Engineer: The target is a YCII-related domain-containing protein from Pseudomonadota: MFVVLLTYTKPMDAVEAVRGIHREFLDRLYQQDILLASGPQIPKTGGVLIARGGRSKDELMDILREDPFYIQDMATYNIIEFDPVKHHAAIKDLL

The starting nanobody, numbered sequentially along its chain, is: EVQLVESGGGLVQAGGSLRLSCVASGIKVRKSLLAWYRQPPGNERDWVATIYRESEHYADSVKGRFTVSRDNAKNTLYLQMNSLEPEDTATYYCWDFRHDIWGQGTLVTVSS

The two are predicted to dock like this:
Amino acid sequence: MFVVLLTYTKPMDAVEAVRGIHREFLDRLYQQDILLASGPQIPKTGGVLIARGGRSKDELMDILREDPFYIQDMATYNIIEFDPVKHHAAIKDLL
Amino acid sequence: EVQLVESGGGLVQAGGSLRLSCVASGIKVRKSLLAWYRQPPGNERDWVATIYRESEHYADSVKGRFTVSRDNAKNTLYLQMNSLEPEDTATYYCWDFRHDIWGQGTLVTVSS
Repeated sequence: MFVVLLTYTKPMDAVEAVRGIHREFLDRLYQQDILLASGPQIPKTGGVLIARGGRSKDELMDILREDPFYIQDMATYNIIEFDPVKHHAAIKDLL
Repeated sequence: EVQLVESGGGLVQAGGSLRLSCVASGIKVRKSLLAWYRQPPGNERDWVATIYRESEHYADSVKGRFTVSRDNAKNTLYLQMNSLEPEDTATYYCWDFRHDIWGQGTLVTVSS
């Protein structure tokens, strides 16, 4: 599984202007069963994506390079791959 | 050098329409992520609309009334504003995301 940490590198005014286009991109990743969850950090210093396993970290980064946030230098991306050795039974088939 | 020049502002009565222009140089509007912002008198700058490739997004306060568009041959971004309200009174700015460049702004005043 992956945790993707986005850290904004632009002011919140800029982030607001791109948010709709970014969410369109994320919707495509949900339709492809790549993402499990996503949302803003609290406080809103960036975002978090939760991605399914089955790809390499490099393959996931190649996909994320098409994100408008990435293309427009809106955020840095930190991809953390982990082995979900313990997980809630409800998400067993999503890992 | 990237430059953005807004025009088309003025005084208009409530219910009226106005089209703003933003002429760009140093970038191609066809390939750029561009936005309109507005700053009401005495207030912070607010996002209005964004255009990128085939995608357009609008603030809730202007949905259905404002339309963002571009003319690639004239390298110009437009904001068509219909059904104007006094709350739409502001200085309107175009913005280029990649270079963080703003235009000088154009004032729109909507009278009741």

Analyst: All structures and outcomes here are computed predictions about the interface, not measurements.

Engineer: What comes of changing the binder's lysine 28 to threonine, in CDR1?

Analyst: The candidate comes out level in the prediction, so the start remains the running best. Neither side chain keeps a steady hold on the target.

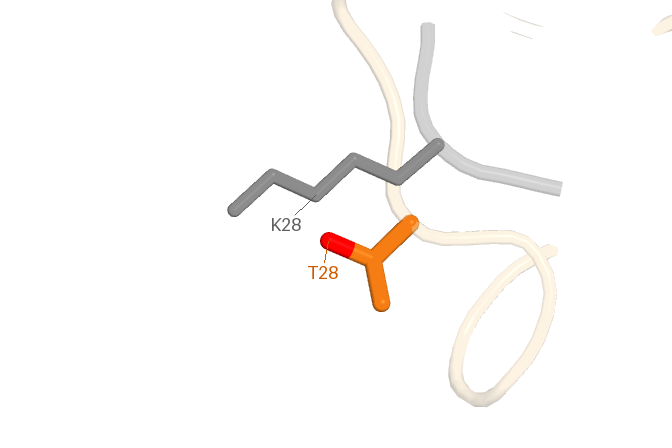
Lysine 28 to threonine, with the old side chain gray and the new orange; target residues, otherwise blue, are too distant to appear. Dashes in these pictures mark polar contacts in a single prediction; some don't hold up in repeat predictions, and the text doesn't count them.

Engineer: And leucine 33 to proline in CDR1, with phenylalanine 97 to tyrosine in CDR3?

Analyst: That pair comes out behind. Leu33 rests against the target's Val18 and Gln72, and Phe97 against its Ala14, Ala17, Val18 and Met74, but the candidate cannot be placed reliably. Proline may distort the backbone, or tyrosine may bring a hydroxyl into a nonpolar patch.

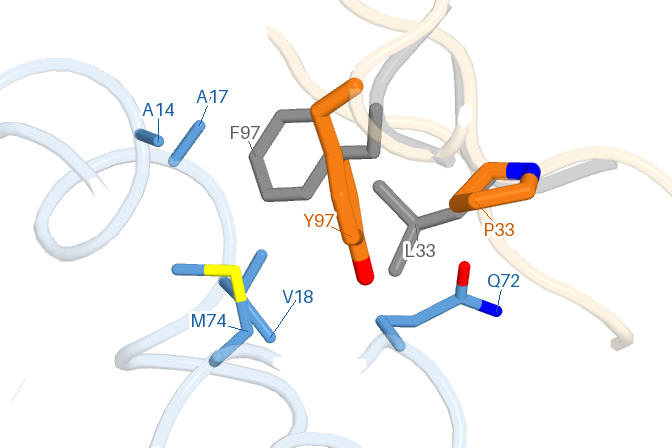
Leucine 33 to proline and phenylalanine 97 to tyrosine, overlaid on the earlier pose near target Ala14, Val18 and Gln72.

Engineer: What about tyrosine 52 to tryptophan in CDR2, with phenylalanine 97 to valine?

Analyst: This comes out ahead in the prediction and becomes the running best. Tyr52 touches only the target's Ile21, while the broader Trp52 also reaches Pro68 and Ile71. Val97 keeps target Ala14 and Ala17 but gives up Val18 and Met74, and the binder's Trp95 gains target Asp13. Wider nonpolar coverage at 52 or a better fit at 97 could be responsible.

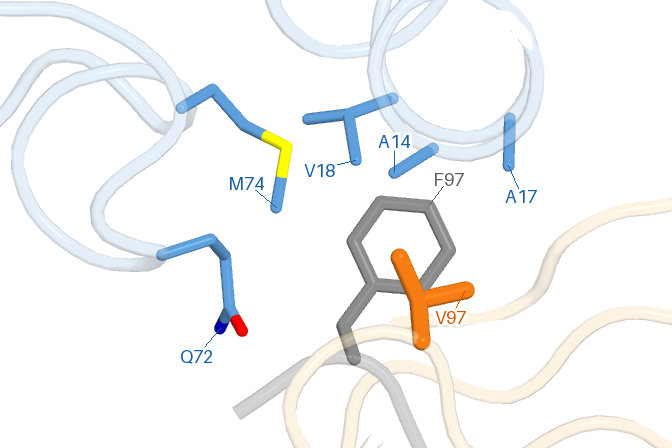
Phenylalanine 97 to valine, beside target Ala14, Ala17, Val18 and Met74.

Engineer: How about leucine 33 to isoleucine, with threonine 50 to valine in CDR2?

Analyst: The prediction puts it behind. Ile33 keeps leucine's contacts and adds target Pro68. Val50 leans on target Ile21 but lacks the hydroxyl with which Thr50 hydrogen-bonds to the target's Ala17 backbone. Losing that bond may outweigh the added packing.

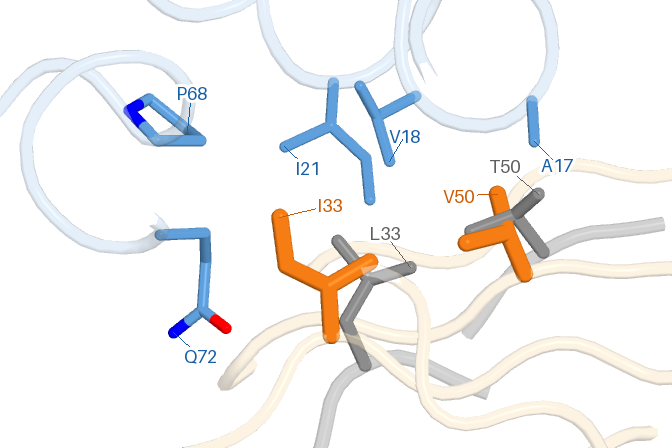
Leucine 33 to isoleucine and threonine 50 to valine, with target Ala17, Val18, Ile21 and Pro68.

Engineer: Within CDR2, what about arginine 53 to tyrosine and serine 55 to threonine?

Analyst: They come out far behind. Arg53 grazes the target's Glu66 and Ile71, whereas Tyr53 finds no lasting partner. Thr55 preserves serine's hydrogen bond to target Glu24 and adds contact with Ile21. These small differences don't explain so large a drop.

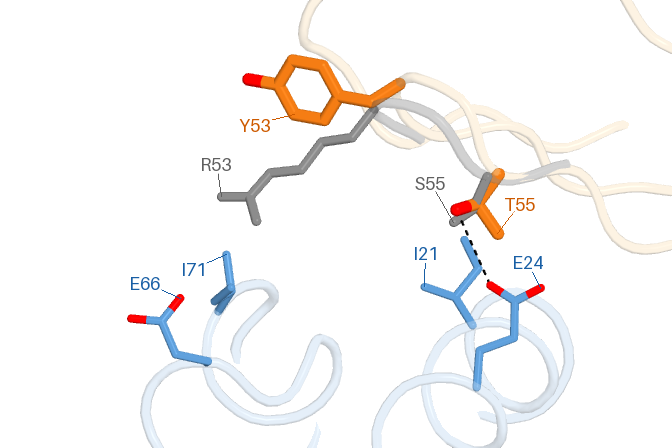
Arginine 53 to tyrosine and serine 55 to threonine, near target Ile21, Glu24, Glu66 and Ile71.

Engineer: And leucine 33 to tyrosine, with histidine 57 to threonine in CDR2?

Analyst: Far behind the running best, with no dependable placement on the target. His57 lies against target Gly20 and Ile21 and hydrogen-bonds to the Gly20 backbone. Threonine may be too short to do that, and tyrosine may crowd leucine's spot by target Val18.

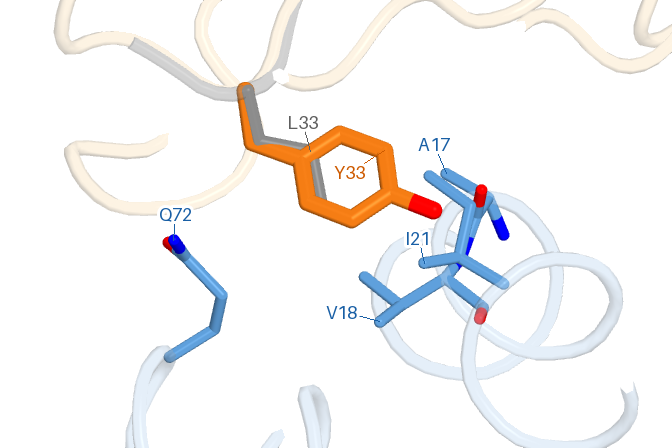
Leucine 33 to tyrosine, overlaid on the earlier pose beside target Val18, Ile21 and Gln72.

Engineer: In CDR3, what do tryptophan 95 to valine and valine 97 to methionine do?

Analyst: They leave the candidate far behind, and its position is uncertain. In the running best, Trp95 covers the target's Asp13 and Ala14, and Val97 its Ala14 and Ala17. Shrinking one side chain while lengthening the other plausibly spoils the fit along that helix.

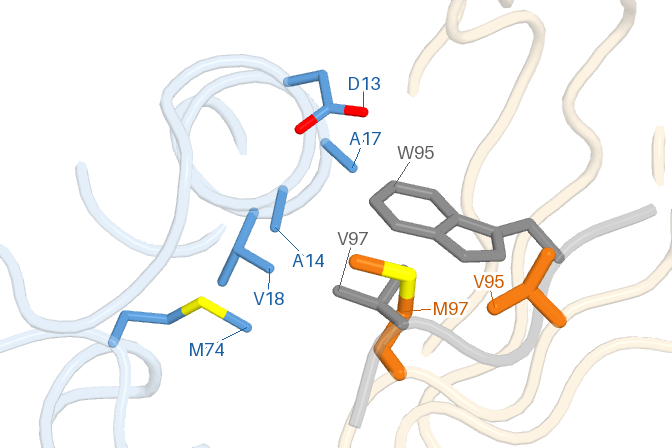
Tryptophan 95 to valine and valine 97 to methionine, by target Asp13, Ala14 and Ala17.

Engineer: What of tryptophan 52 to tyrosine, with arginine 53 to leucine?

Analyst: It comes out about even, so the running best stands. Tyr52 keeps target Ile21 but loses Pro68 and Ile71, and Leu53 drops arginine's glancing contacts. New packing may compensate: binder Leu33 meets target Ile21, and binder His57 meets target Glu24. Arg53 itself appears replaceable.

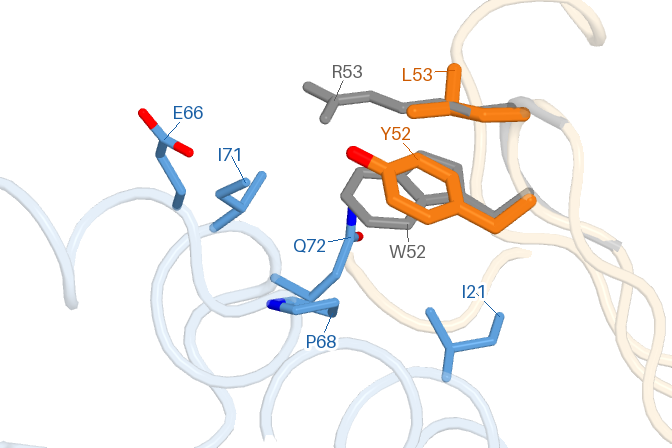
Tryptophan 52 to tyrosine and arginine 53 to leucine, with target Ile21, Glu66, Pro68 and Ile71.

Engineer: And arginine 53 to tyrosine, with histidine 57 to tyrosine?

Analyst: This one falls far behind in the prediction and has no reliable bound arrangement. His57 sits close to the target's backbone at Gly20, where a larger ring may not fit. Tyr53 also appears in an earlier large drop, however, so either change could be at fault.

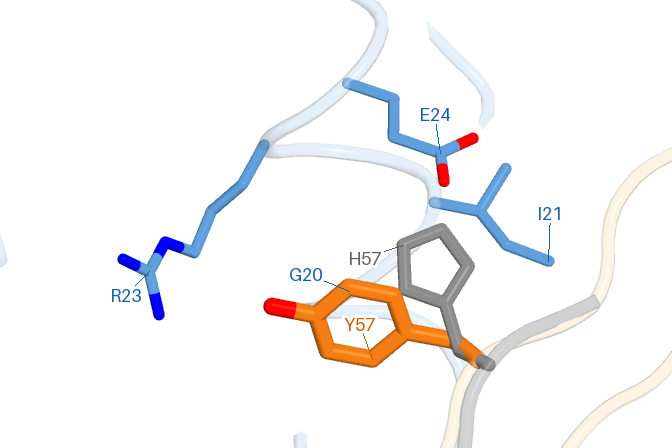
Histidine 57 to tyrosine, beside target Gly20, Ile21, Arg23 and Glu24.

Engineer: How do threonine 50 to serine and serine 55 to glutamate fare?

Analyst: They come out level and are not kept. Ser50 still has a hydroxyl and retains the bond to the target's Ala17 backbone. Glu55 trades the hydrogen bond to target Glu24 for packing there and a salt bridge with target Arg28. Gains and losses may cancel, since binder Trp95 and Val97 each shed some packing.

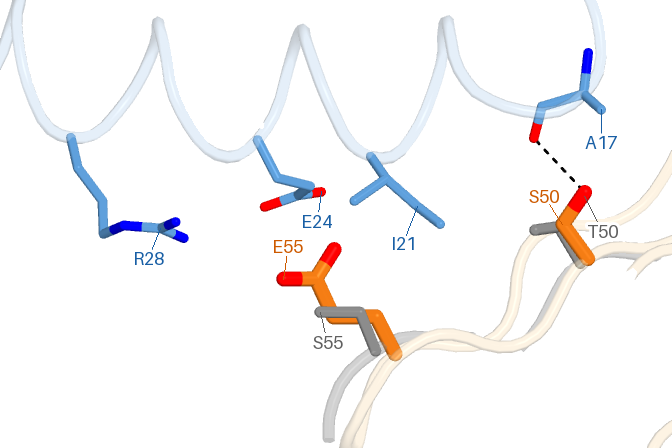
Threonine 50 to serine and serine 55 to glutamate, near target Ala17, Glu24 and Arg28.

Engineer: What about leucine 33 to phenylalanine, with valine 97 to aspartate?

Analyst: The prediction leaves that far behind, without a trustworthy placement. Aspartate would put a charge against the target's Ala14 and Ala17, whose methyl groups cannot make up for the water it loses. Phenylalanine may also be too bulky beside target Val18 and Gln72.

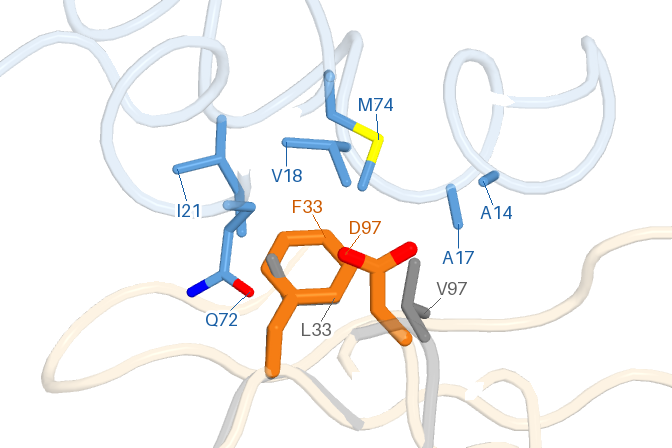
Leucine 33 to phenylalanine and valine 97 to aspartate, overlaid on the earlier pose near target Ala14, Ala17, Val18 and Gln72.

Engineer: In CDR1, what about lysine 28 to aspartate and arginine 30 to glutamate?

Analyst: The candidate comes out ahead, and both changes join the running best. Neither position touches the target steadily, before or after, so contacts don't explain the gain. Turning positive charges negative might alter the loop's shape or longer-range electrostatics.

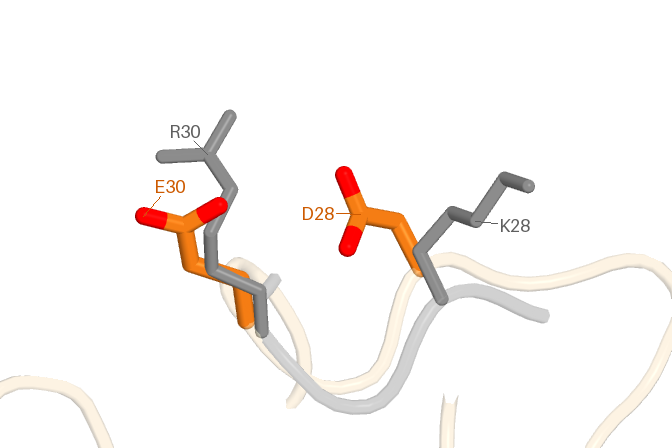
Lysine 28 to aspartate and arginine 30 to glutamate, with no target residue near enough to draw.

Engineer: And threonine 50 to phenylalanine, with tryptophan 95 to tyrosine?

Analyst: Together they land far behind, and where the binder sits becomes unclear. Phenylalanine cannot supply threonine's hydrogen bond to target Ala17 and probably crowds the helix. Tyrosine also offers less surface than tryptophan to target Asp13 and Ala14.

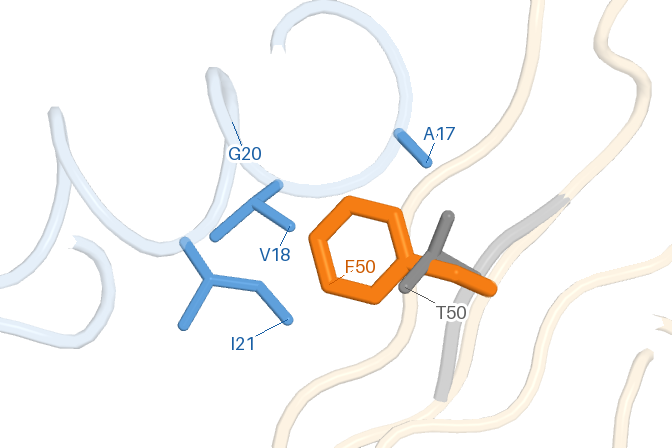
Threonine 50 to phenylalanine, overlaid on the earlier pose by target Ala17, Gly20 and Ile21.

Engineer: What happens with tryptophan 52 to tyrosine, plus arginine 98 to lysine in CDR3?

Analyst: The prediction is roughly a tie, and the running best stays. Tyr52 holds target Ile21 and Pro68 but loses Ile71. Lys98 still touches target Gln72, and exchanges arginine's salt bridge with target Asp73 for hydrogen bonds to the target's Lys10 and Ile71 backbone. The two arrangements seem comparable.

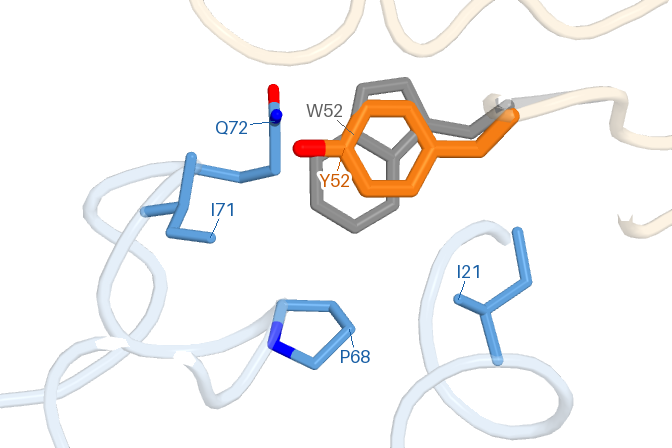
Tryptophan 52 to tyrosine, with target Ile21, Pro68, Ile71 and Gln72.

Engineer: How about serine 32 to threonine, in CDR1?

Analyst: It comes out ahead and is carried into the running best. As the only change, it earns the credit, though neither residue has a steady target contact to explain why. Threonine's branched side chain might help settle the loop next to the binder's Leu33.

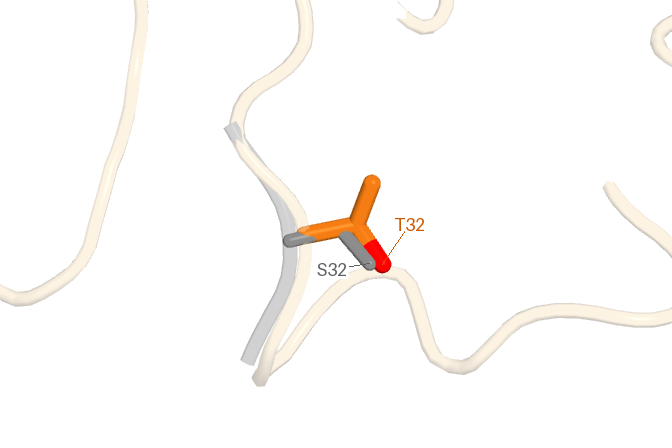
Serine 32 to threonine, with no target residue close enough to show.

Engineer: And threonine 50 to glutamine, with arginine 53 to alanine?

Analyst: That candidate comes out far behind. Gln50 still bonds to the target's Ala17 backbone, while Ala53 loses a faint touch on target Ile71. CDR1 gains contacts, but the binder's framework loses some: Tyr37 its hydrogen bond to target Asp13, and Trp47 its packing against target Glu16 and Ala17. The longer glutamine may push that helix away from the framework.

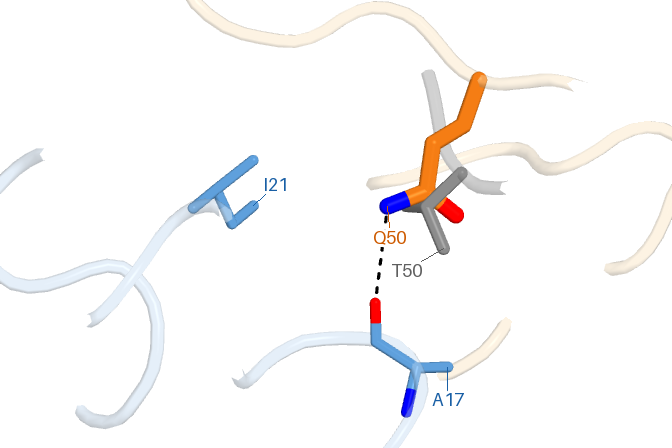
Threonine 50 to glutamine, beside target Ala17 and Ile21.

Engineer: Which design is best overall?

Analyst: The one combining lysine 28 to aspartate, arginine 30 to glutamate, serine 32 to threonine, tyrosine 52 to tryptophan and phenylalanine 97 to valine. It comes out far ahead of the start, and its interface is predicted with moderate confidence.

Its sequence is: EVQLVESGGGLVQAGGSLRLSCVASGIDVEKTLLAWYRQPPGNERDWVATIWRESEHYADSVKGRFTVSRDNAKNTLYLQMNSLEPEDTATYYCWDVRHDIWGQGTLVTVSS

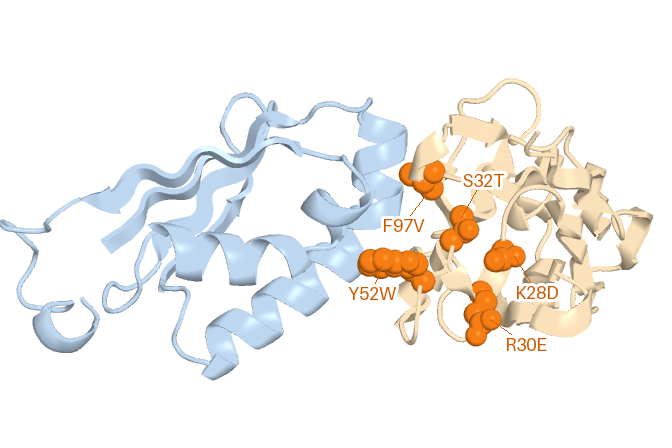
The final complex, with the target pale blue, the binder pale orange and the changed side chains as orange spheres.

Engineer: What does this target want from a binder?

Analyst: The predictions favor a close fit along the target's helical stretch from Asp13 to Glu24. On the binder, that means a small hydroxyl-bearing side chain at 50 and histidine at 57, both bonding to the target's backbone, with a polar residue at 55. Packing comes from leucine at 33, tryptophan or tyrosine at 52, tryptophan at 95 and a compact nonpolar residue at 97. Arginine or lysine suits 98, near target Gln72. In the framework, Tyr37 and Arg45 engage target Asp13, while Trp47 covers target Glu16 and Ala17. Away from the contacts, the predictions favor the binder's acidic pair at 28 and 30, and threonine at 32.

They disfavor candidates with a ring at binder position 33, a long or nonpolar side chain at 50, tyrosine at 53, a replacement for His57 or Trp95, or aspartate at 97. Each of those comes paired with another change, so its individual cost remains an inference.